Student: How does a nanobody grip a face of strands and loops where greasy side chains lie among polar groups? The target is a bacterial AsnC/Lrp transcription regulator's ligand binding domain.

Target: MAVTAWVLVQTEIGHARAVADAIAAADYDRVRVLCADTVTGPHDIIARFEGDDLDAISSAVENVVSNVGGVQNTVTCLSMWVG

Starting nanobody: QVQLVESGGGSVQAGGSLRLSCAASGSTDSIIIMGWFRQAPGKEREGVAALITANGNTYYANSVKGRFTVSLDNAKNTVYLQMNSLKPEDTALYYCAAMAYSEDDESGNEVDEYWGQGTQVTVSA

Predicted starting complex, target first:
Amino acid sequence: MAVTAWVLVQTEIGHARAVADAIAAADYDRVRVLCADTVTGPHDIIARFEGDDLDAISSAVENVVSNVGGVQNTVTCLSMWVG
Amino acid sequence: QVQLVESGGGSVQAGGSLRLSCAASGSTDSIIIMGWFRQAPGKEREGVAALITANGNTYYANSVKGRFTVSLDNAKNTVYLQMNSLKPEDTALYYCAAMAYSEDDESGNEVDEYWGQGTQVTVSA
Repeated sequence: MAVTAWVLVQTEIGHARAVADAIAAADYDRVRVLCADTVTGPHDIIARFEGDDLDAISSAVENVVSNVGGVQNTVTCLSMWVG
Repeated sequence: QVQLVESGGGSVQAGGSLRLSCAASGSTDSIIIMGWFRQAPGKEREGVAALITANGNTYYANSVKGRFTVSLDNAKNTVYLQMNSLKPEDTALYYCAAMAYSEDDESGNEVDEYWGQGTQVTVSA
């Protein structure tokens, strides 16, 4: 059963759009990026991921999203769609 | 803390329309996402629609796309679900839900979920 999650991303100042585009364009294993949008607030980006399980989403955040240039912090929120 | 109160449920015939309302109160500035979920008897709760408060972007389950619209009135801190072309399959208890930054988390590292009590929607054939 597929699961989804919201991922909040804090970026370097002035880099939110570029980082959002990079997150959307990156290669992921076992997950899909459904969207990556810029927002205002403590975080600069809200992205939505769909994956096979929570481990797949956690791996994508840790190994891909966190390594995109300009990413400073991430918070992963479990999807309310499967809860 | 955030409190959510739904209203607007009721009974309609198939093809009809209803508008659900969800008034948010409390620490509403911390809300990131508001949405609607539903649970039919004997089924798991499923997401229906969601709205990101900061930019107004909306998301829908495939089963309701084109028939349901979620919107936000920032002045009233109220999210709405306009349900058109209702089908018997839409019969469920509808819940308003919100994700918000935790009140005791100064860094924005934690998020809490809040749920309303639910409002019943019944669609007869």

Tutor: It must cover the greasy patches while finding partners for the polar groups it buries. All structures and binding effects here come from prediction, not laboratory measurement. Numbering is sequential along each chain, without an antibody scheme.

Student: The binder's Ala54, in CDR2, touches the target's Val39. Assume p.Ala54Gly is introduced. Is binding predicted to drop?

Tutor: No, it's predicted to rise, giving the best design so far. Gly54 hydrogen-bonds backbone to backbone with the target's Thr40, and the binder's Ile33, Asn55 and Asn109 gain contacts. Losing the methyl probably lets the loops draw closer.

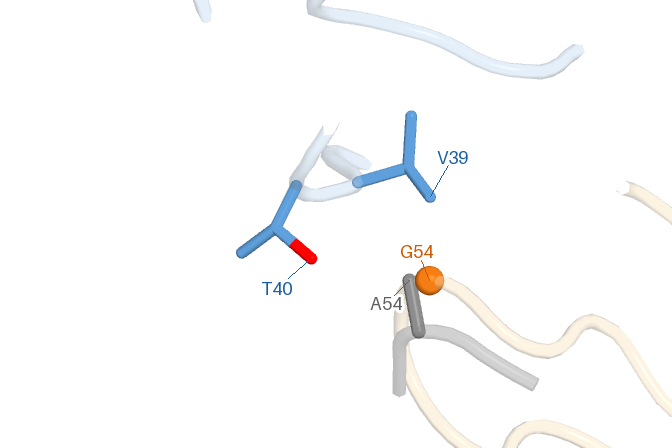
The p.Ala54Gly site by the target's Val39 and Thr40, with the old side chain gray, the new orange and target residues blue. In every panel, a dashed line is a polar contact in that particular model; the description keeps to bonds found in a majority of the models.

Student: The binder's Asp112, in CDR3, has no lasting target contact. Is p.Asp112Leu expected to enhance or reduce affinity?

Tutor: Neither is expected. Leucine makes no lasting contact either, so its greasy surface seems to go unused. Asp112 stays.

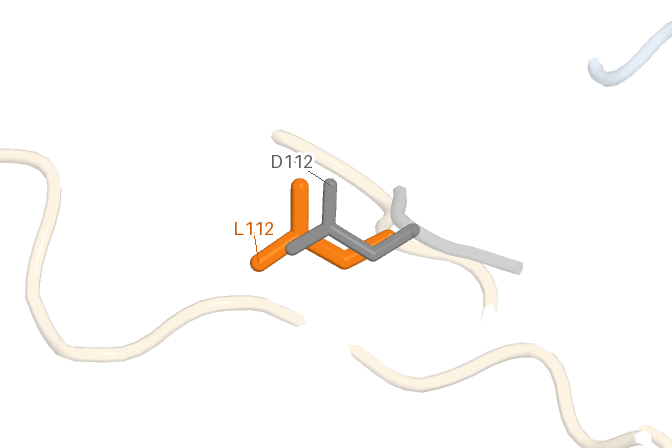
The p.Asp112Leu site, with no target residue close enough to draw.

Student: The binder's Asn55, in CDR2, hydrogen-bonds to the target's Thr38 backbone and rests against Val39. Does p.Asn55Tyr undermine the best design so far?

Tutor: Yes, severely, in the prediction. The variant cannot be placed reliably, so its contacts are unknown. A large ring may be unable to replace the compact amide.

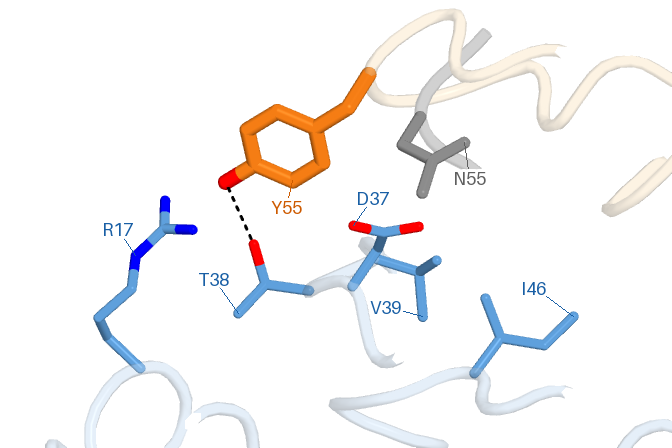
The p.Asn55Tyr site with the target's Arg17, Asp37, Thr38, Val39 and Ile46.

Student: Suppose p.Asn55His replaces that same amide beside the target's Thr38. Is binding predicted to drop?

Tutor: Yes, it's predicted to drop sharply, again with an uncertain placement. Histidine can donate a hydrogen bond, but perhaps not with asparagine's geometry. Asn55 stays.

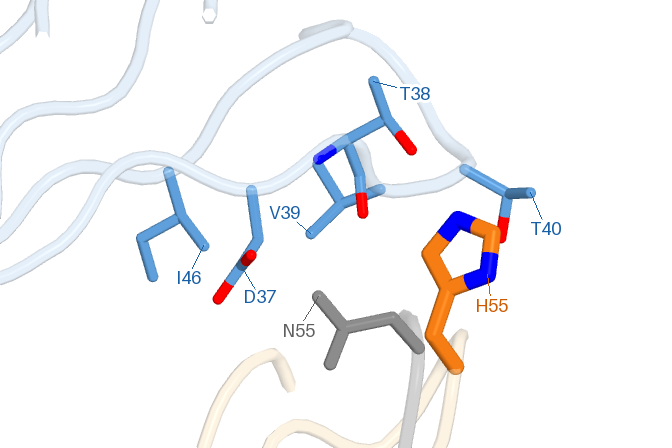
The p.Asn55His site with the target's Asp37, Thr38, Val39, Thr40 and Ile46.

Student: The binder's Val111, in CDR3, touches the target's Cys77. Should p.Val111Ile enhance or reduce affinity?

Tutor: It's expected to do neither. Isoleucine meets the same cysteine, and its extra carbon apparently adds little. Val111 stays.

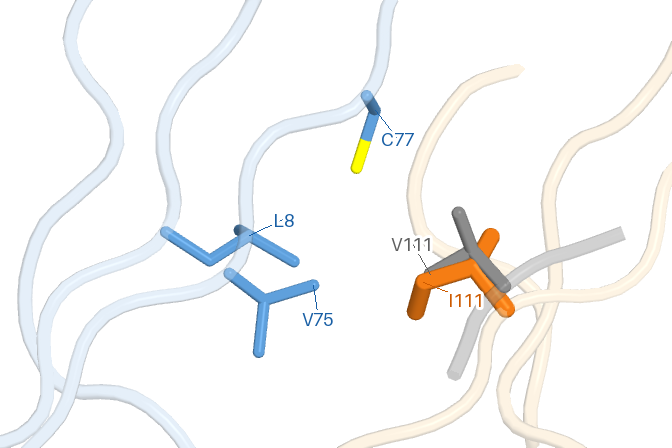
The p.Val111Ile site with the target's Leu8, Val75 and Cys77.

Student: The binder's Gly54 bonds with the target's Thr40 backbone. Does p.Gly54Asn undermine the design?

Tutor: Yes, predicted binding weakens, so glycine stays. Asn54 touches the target's Val39 and hydrogen-bonds to the Thr40 backbone, but the backbone-to-backbone bond goes. The binder's Ile52 also loses the target's Trp6, and Asn55 loses Val39. A side chain here probably holds CDR2 away.

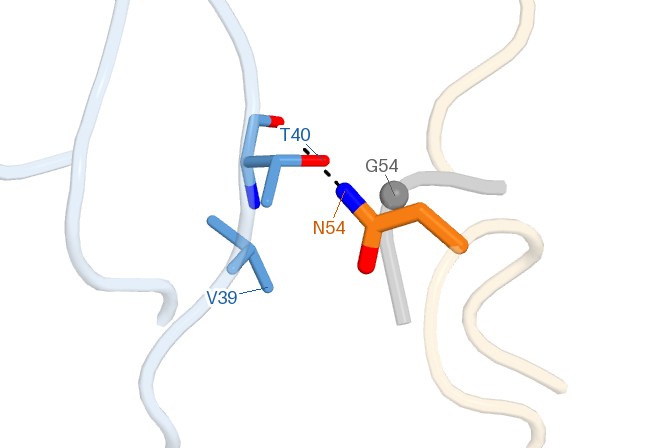
The p.Gly54Asn site with the target's Val39 and Thr40.

Student: Assume p.Asn55Val removes the binder's amide beside the target's Thr38 and Val39. Is binding predicted to drop?

Tutor: Yes, it's predicted to drop, and no dependable arrangement emerges. Valine is compact, but its side chain cannot hydrogen-bond. With tyrosine and histidine also losing, this position seems to need both asparagine's shape and its polarity.

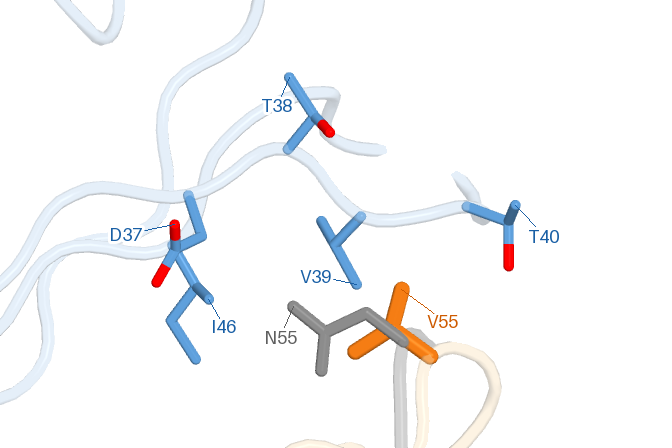
The p.Asn55Val variant laid onto the earlier design's pose, with the target's Asp37, Thr38, Val39, Thr40 and Ile46.

Student: Is p.Gly54Tyr, at the binder's backbone contact with the target's Thr40, expected to enhance or reduce affinity?

Tutor: It's expected to reduce it, so glycine stays. The complex is too uncertain to read contacts from, though a ring plausibly obstructs the close approach.

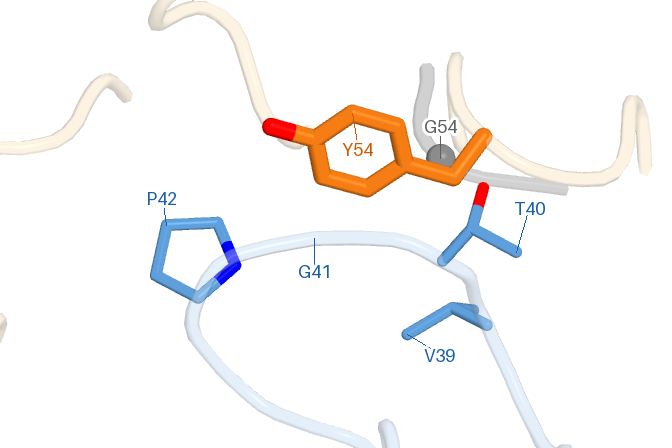
The p.Gly54Tyr site with the target's Val39, Thr40, Gly41 and Pro42.

Student: The binder's Glu113, in CDR3, lies against the target's Met80. Does p.Glu113Tyr undermine what already works?

Tutor: No, it's predicted to build on it, and this becomes the best design so far. Tyr113 hydrogen-bonds to the target's Leu78 backbone. An uncharged ring with a polar tip may suit this greasy stretch better than a carboxylate.

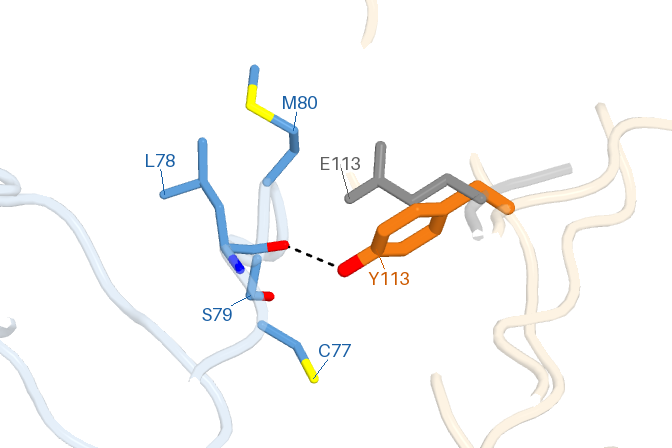
The p.Glu113Tyr site with the target's Cys77, Leu78, Ser79 and Met80.

Student: The binder's Tyr101, in CDR3, touches the target's Leu8, Pro42 and His43, hydrogen-bonding to the histidine. With p.Tyr101Ile, is binding predicted to drop?

Tutor: Yes, a large drop is predicted. Ile101 touches the target's Leu8, His43 and Val75, but loses Pro42 and the hydrogen bond. Elsewhere, the binder's Ala49 backbone gains a bond to the target's Trp81, while Asn109 loses its bond to the target's Asn73. Greasy contact alone seems a poor replacement for tyrosine.

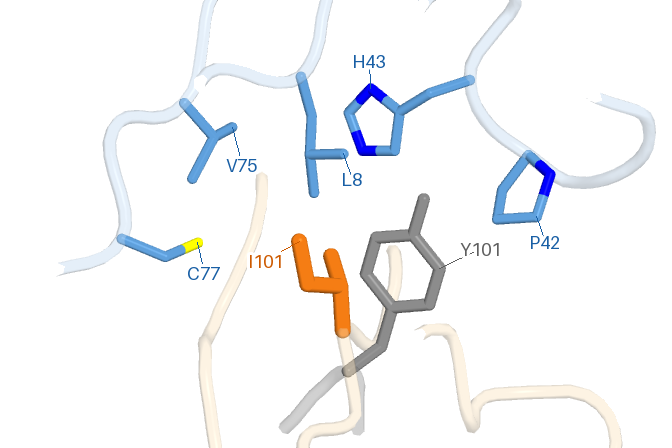
The p.Tyr101Ile site with the target's Leu8, Pro42, His43, Val75 and Cys77.

Student: In the best design so far, CDR3's Asn109 hydrogen-bonds to the target's Asn73. Is p.Asn109Leu expected to enhance or reduce affinity?

Tutor: It's expected to reduce it, so Asn109 stays. Leucine gives up that bond and leans on the target's His43. A nonpolar side chain may be ill suited to these polar neighbors.

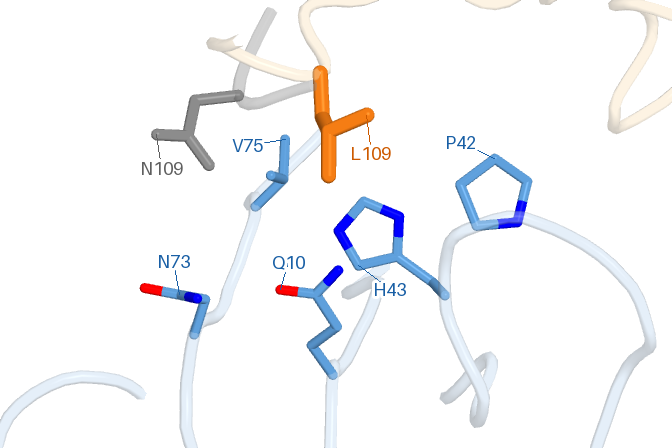
The p.Asn109Leu site with the target's Gln10, Pro42, His43, Asn73 and Val75.

Student: Does p.Tyr101Val, replacing the binder's ring against the target's Leu8, Pro42 and His43, undermine the design?

Tutor: Yes, modelled binding falls. Valine reaches only Leu8. The binder's Tyr59 loses the target's Cys35, and Asn109 again loses Asn73. Tyrosine stays, its reach and hydroxyl probably both useful, though the contacts don't explain why isoleucine costs more than valine.

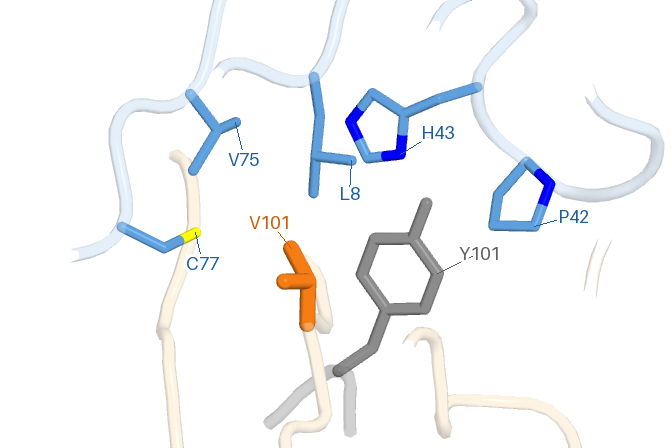
The p.Tyr101Val site with the target's Leu8, Pro42, His43, Val75 and Cys77.

Student: With Tyr113 now in the binder, assume p.Gly54Tyr again replaces the glycine bonded to the target's Thr40. Is binding predicted to drop?

Tutor: Yes, it's predicted to drop steeply. The ring touches the target's Val39, Gly41 and Pro42, and a bond to Thr40 survives, but the backbone-to-backbone one is lost. Close backbone approach appears to matter more than added surface, so glycine stays.

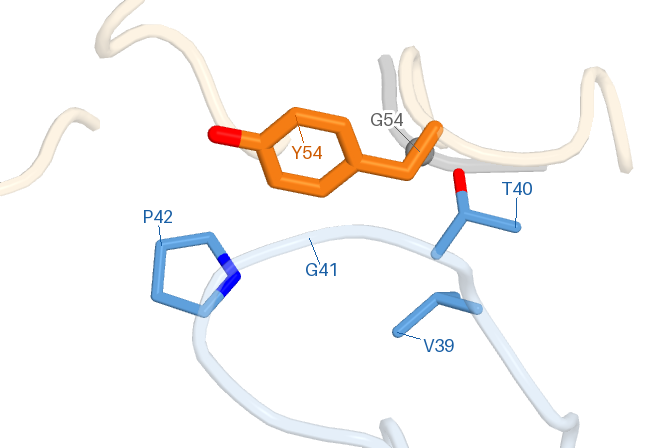
The p.Gly54Tyr site in the Tyr113 design, with the target's Val39, Thr40, Gly41 and Pro42.

Student: The binder's Gly108, in CDR3, only grazes the target's His43 and Val75. Is p.Gly108Tyr expected to enhance or reduce affinity?

Tutor: It's expected to enhance it, making this the best design so far. Tyr108 settles against the target's Pro42. Aromatic rings often pair well with proline, and this position apparently has room for one.

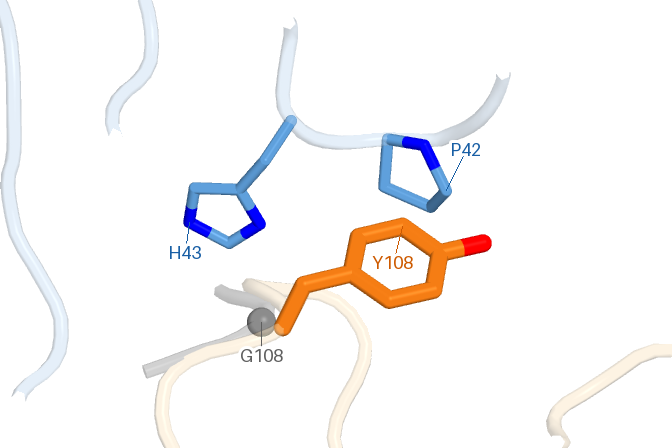
The p.Gly108Tyr site with the target's Pro42 and His43.

Student: Does p.Asn109Asp, at the binder's hydrogen bond to the target's Asn73, undermine that design?

Tutor: No, it's predicted to keep pace, and Asn109 stays. Aspartate loses the bond and merely brushes the target's Val75. The bond therefore looks dispensable, and leucine's cost may come from its bulk or greasiness.

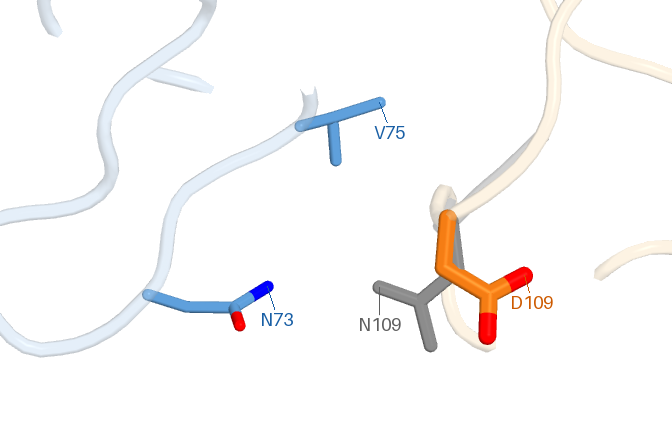
The p.Asn109Asp site with the target's Asn73 and Val75.

Student: The binder's Ser107, in CDR3, has no consistent target contact. Given p.Ser107Tyr, is binding predicted to drop?

Tutor: No, it's predicted to stay level, and serine stays. The ring finds no regular partner, which likely explains the lack of gain. The binder's Ala97 loses contact with the target's Trp81 without evident cost.

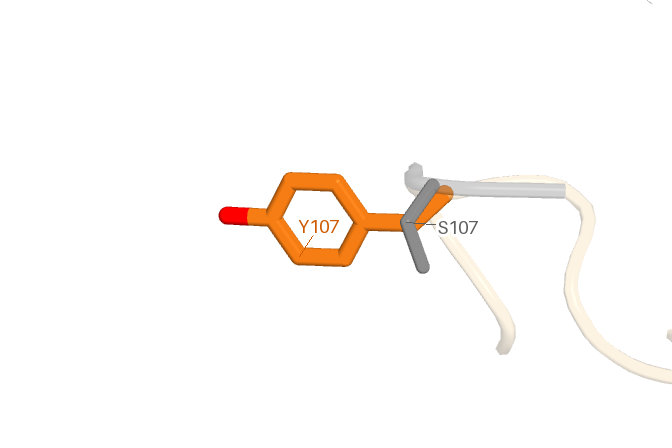
The p.Ser107Tyr site, with no target residue close enough to draw.

Student: The binder's Ile52, in CDR2, sits against the target's Trp6 and Ile46. Should p.Ile52Trp enhance or reduce affinity?

Tutor: It's expected to reduce it greatly, so isoleucine stays. Tryptophan keeps those partners and adds the target's Cys35 and Asp37, but the binder's Ile33 loses Ile46 and Ala97 loses Trp81. The bulky ring probably wedges apart a snug fit.

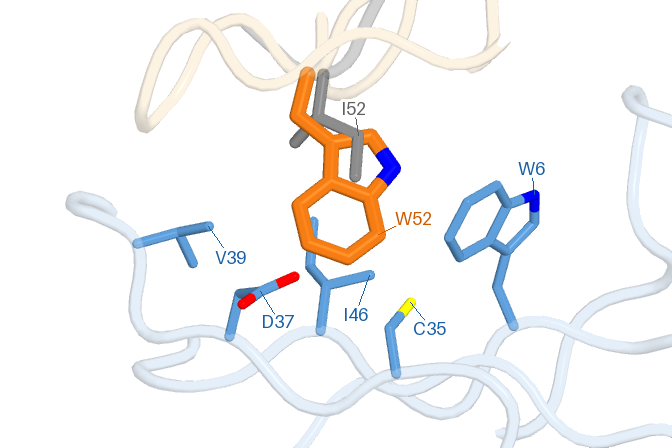
The p.Ile52Trp site with the target's Trp6, Cys35, Asp37, Val39 and Ile46.

Student: The binder's Gly35, in CDR1, makes only glancing contact with the target's Trp81. Does p.Gly35Met undermine the design?

Tutor: No, it's predicted to build on it, and methionine is kept. Met35 has no persistent target contact, and the binder's Ala97 loses Trp81, so the contacts don't explain the gain. Methionine might fill space within the nanobody.

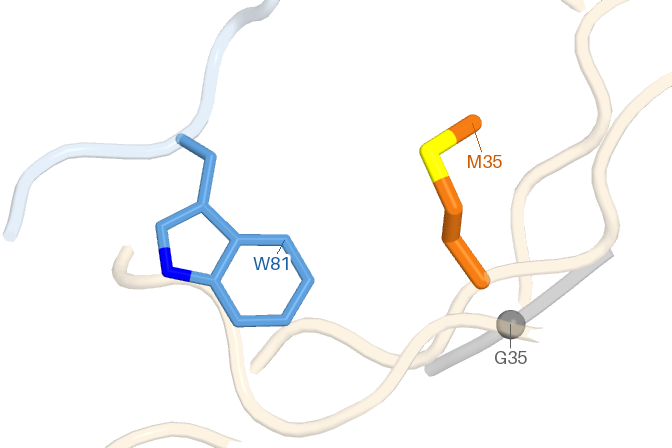
The p.Gly35Met site with the target's Trp81.

Student: Which design comes out best overall?

Tutor: The one combining p.Ala54Gly, p.Glu113Tyr, p.Gly108Tyr and p.Gly35Met. It is predicted to bind far better than the start, with a confidently modelled interface.

Final nanobody: QVQLVESGGGSVQAGGSLRLSCAASGSTDSIIIMMWFRQAPGKEREGVAALITGNGNTYYANSVKGRFTVSLDNAKNTVYLQMNSLKPEDTALYYCAAMAYSEDDESYNEVDYYWGQGTQVTVSA

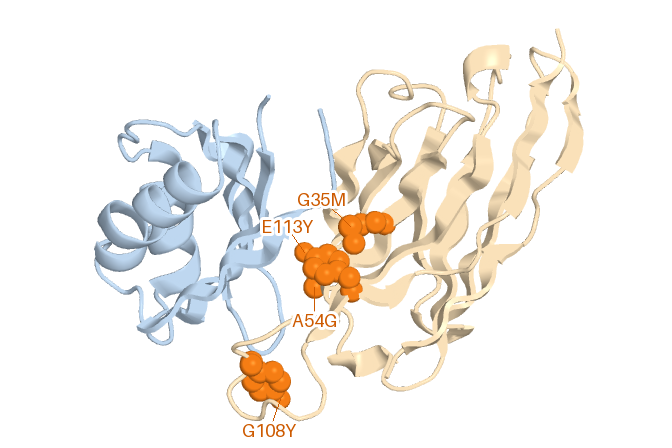
The final complex, with the target pale blue, the binder pale orange and side chains that differ from the start as orange spheres.

Student: So what does this target want from a binder?

Tutor: The predictions favor moderately sized greasy side chains over its strands, with the binder's Ile32, Ile33 and Ile52 covering the target's Leu8, Trp6 and Ile46, and Met99 and Val111 covering Cys77. The binder's Phe37, Tyr113 and Trp115 gather around the target's Met80. Of these, only positions 52, 111 and 113 are varied here.

Along the target's Asp37 to Thr40, they favor close polar pairing: Gly54 for backbone contact, Asn55 for the Thr38 backbone, and the unvaried Asn57 and Tyr59 for Asp37. In CDR3 they favor tyrosines that reach a partner, with Tyr101 at the target's Leu8, Pro42 and His43, Tyr108 at Pro42, and Tyr113 at the Leu78 backbone. They also favor methionine at binder position 35 and a small polar residue at 109.

They argue against side chains at binder position 54, replacing Asn55, tryptophan at 52 and aliphatic replacements for Tyr101. Extra bulk at 107 or 112, which make no lasting target contact, brings no predicted benefit.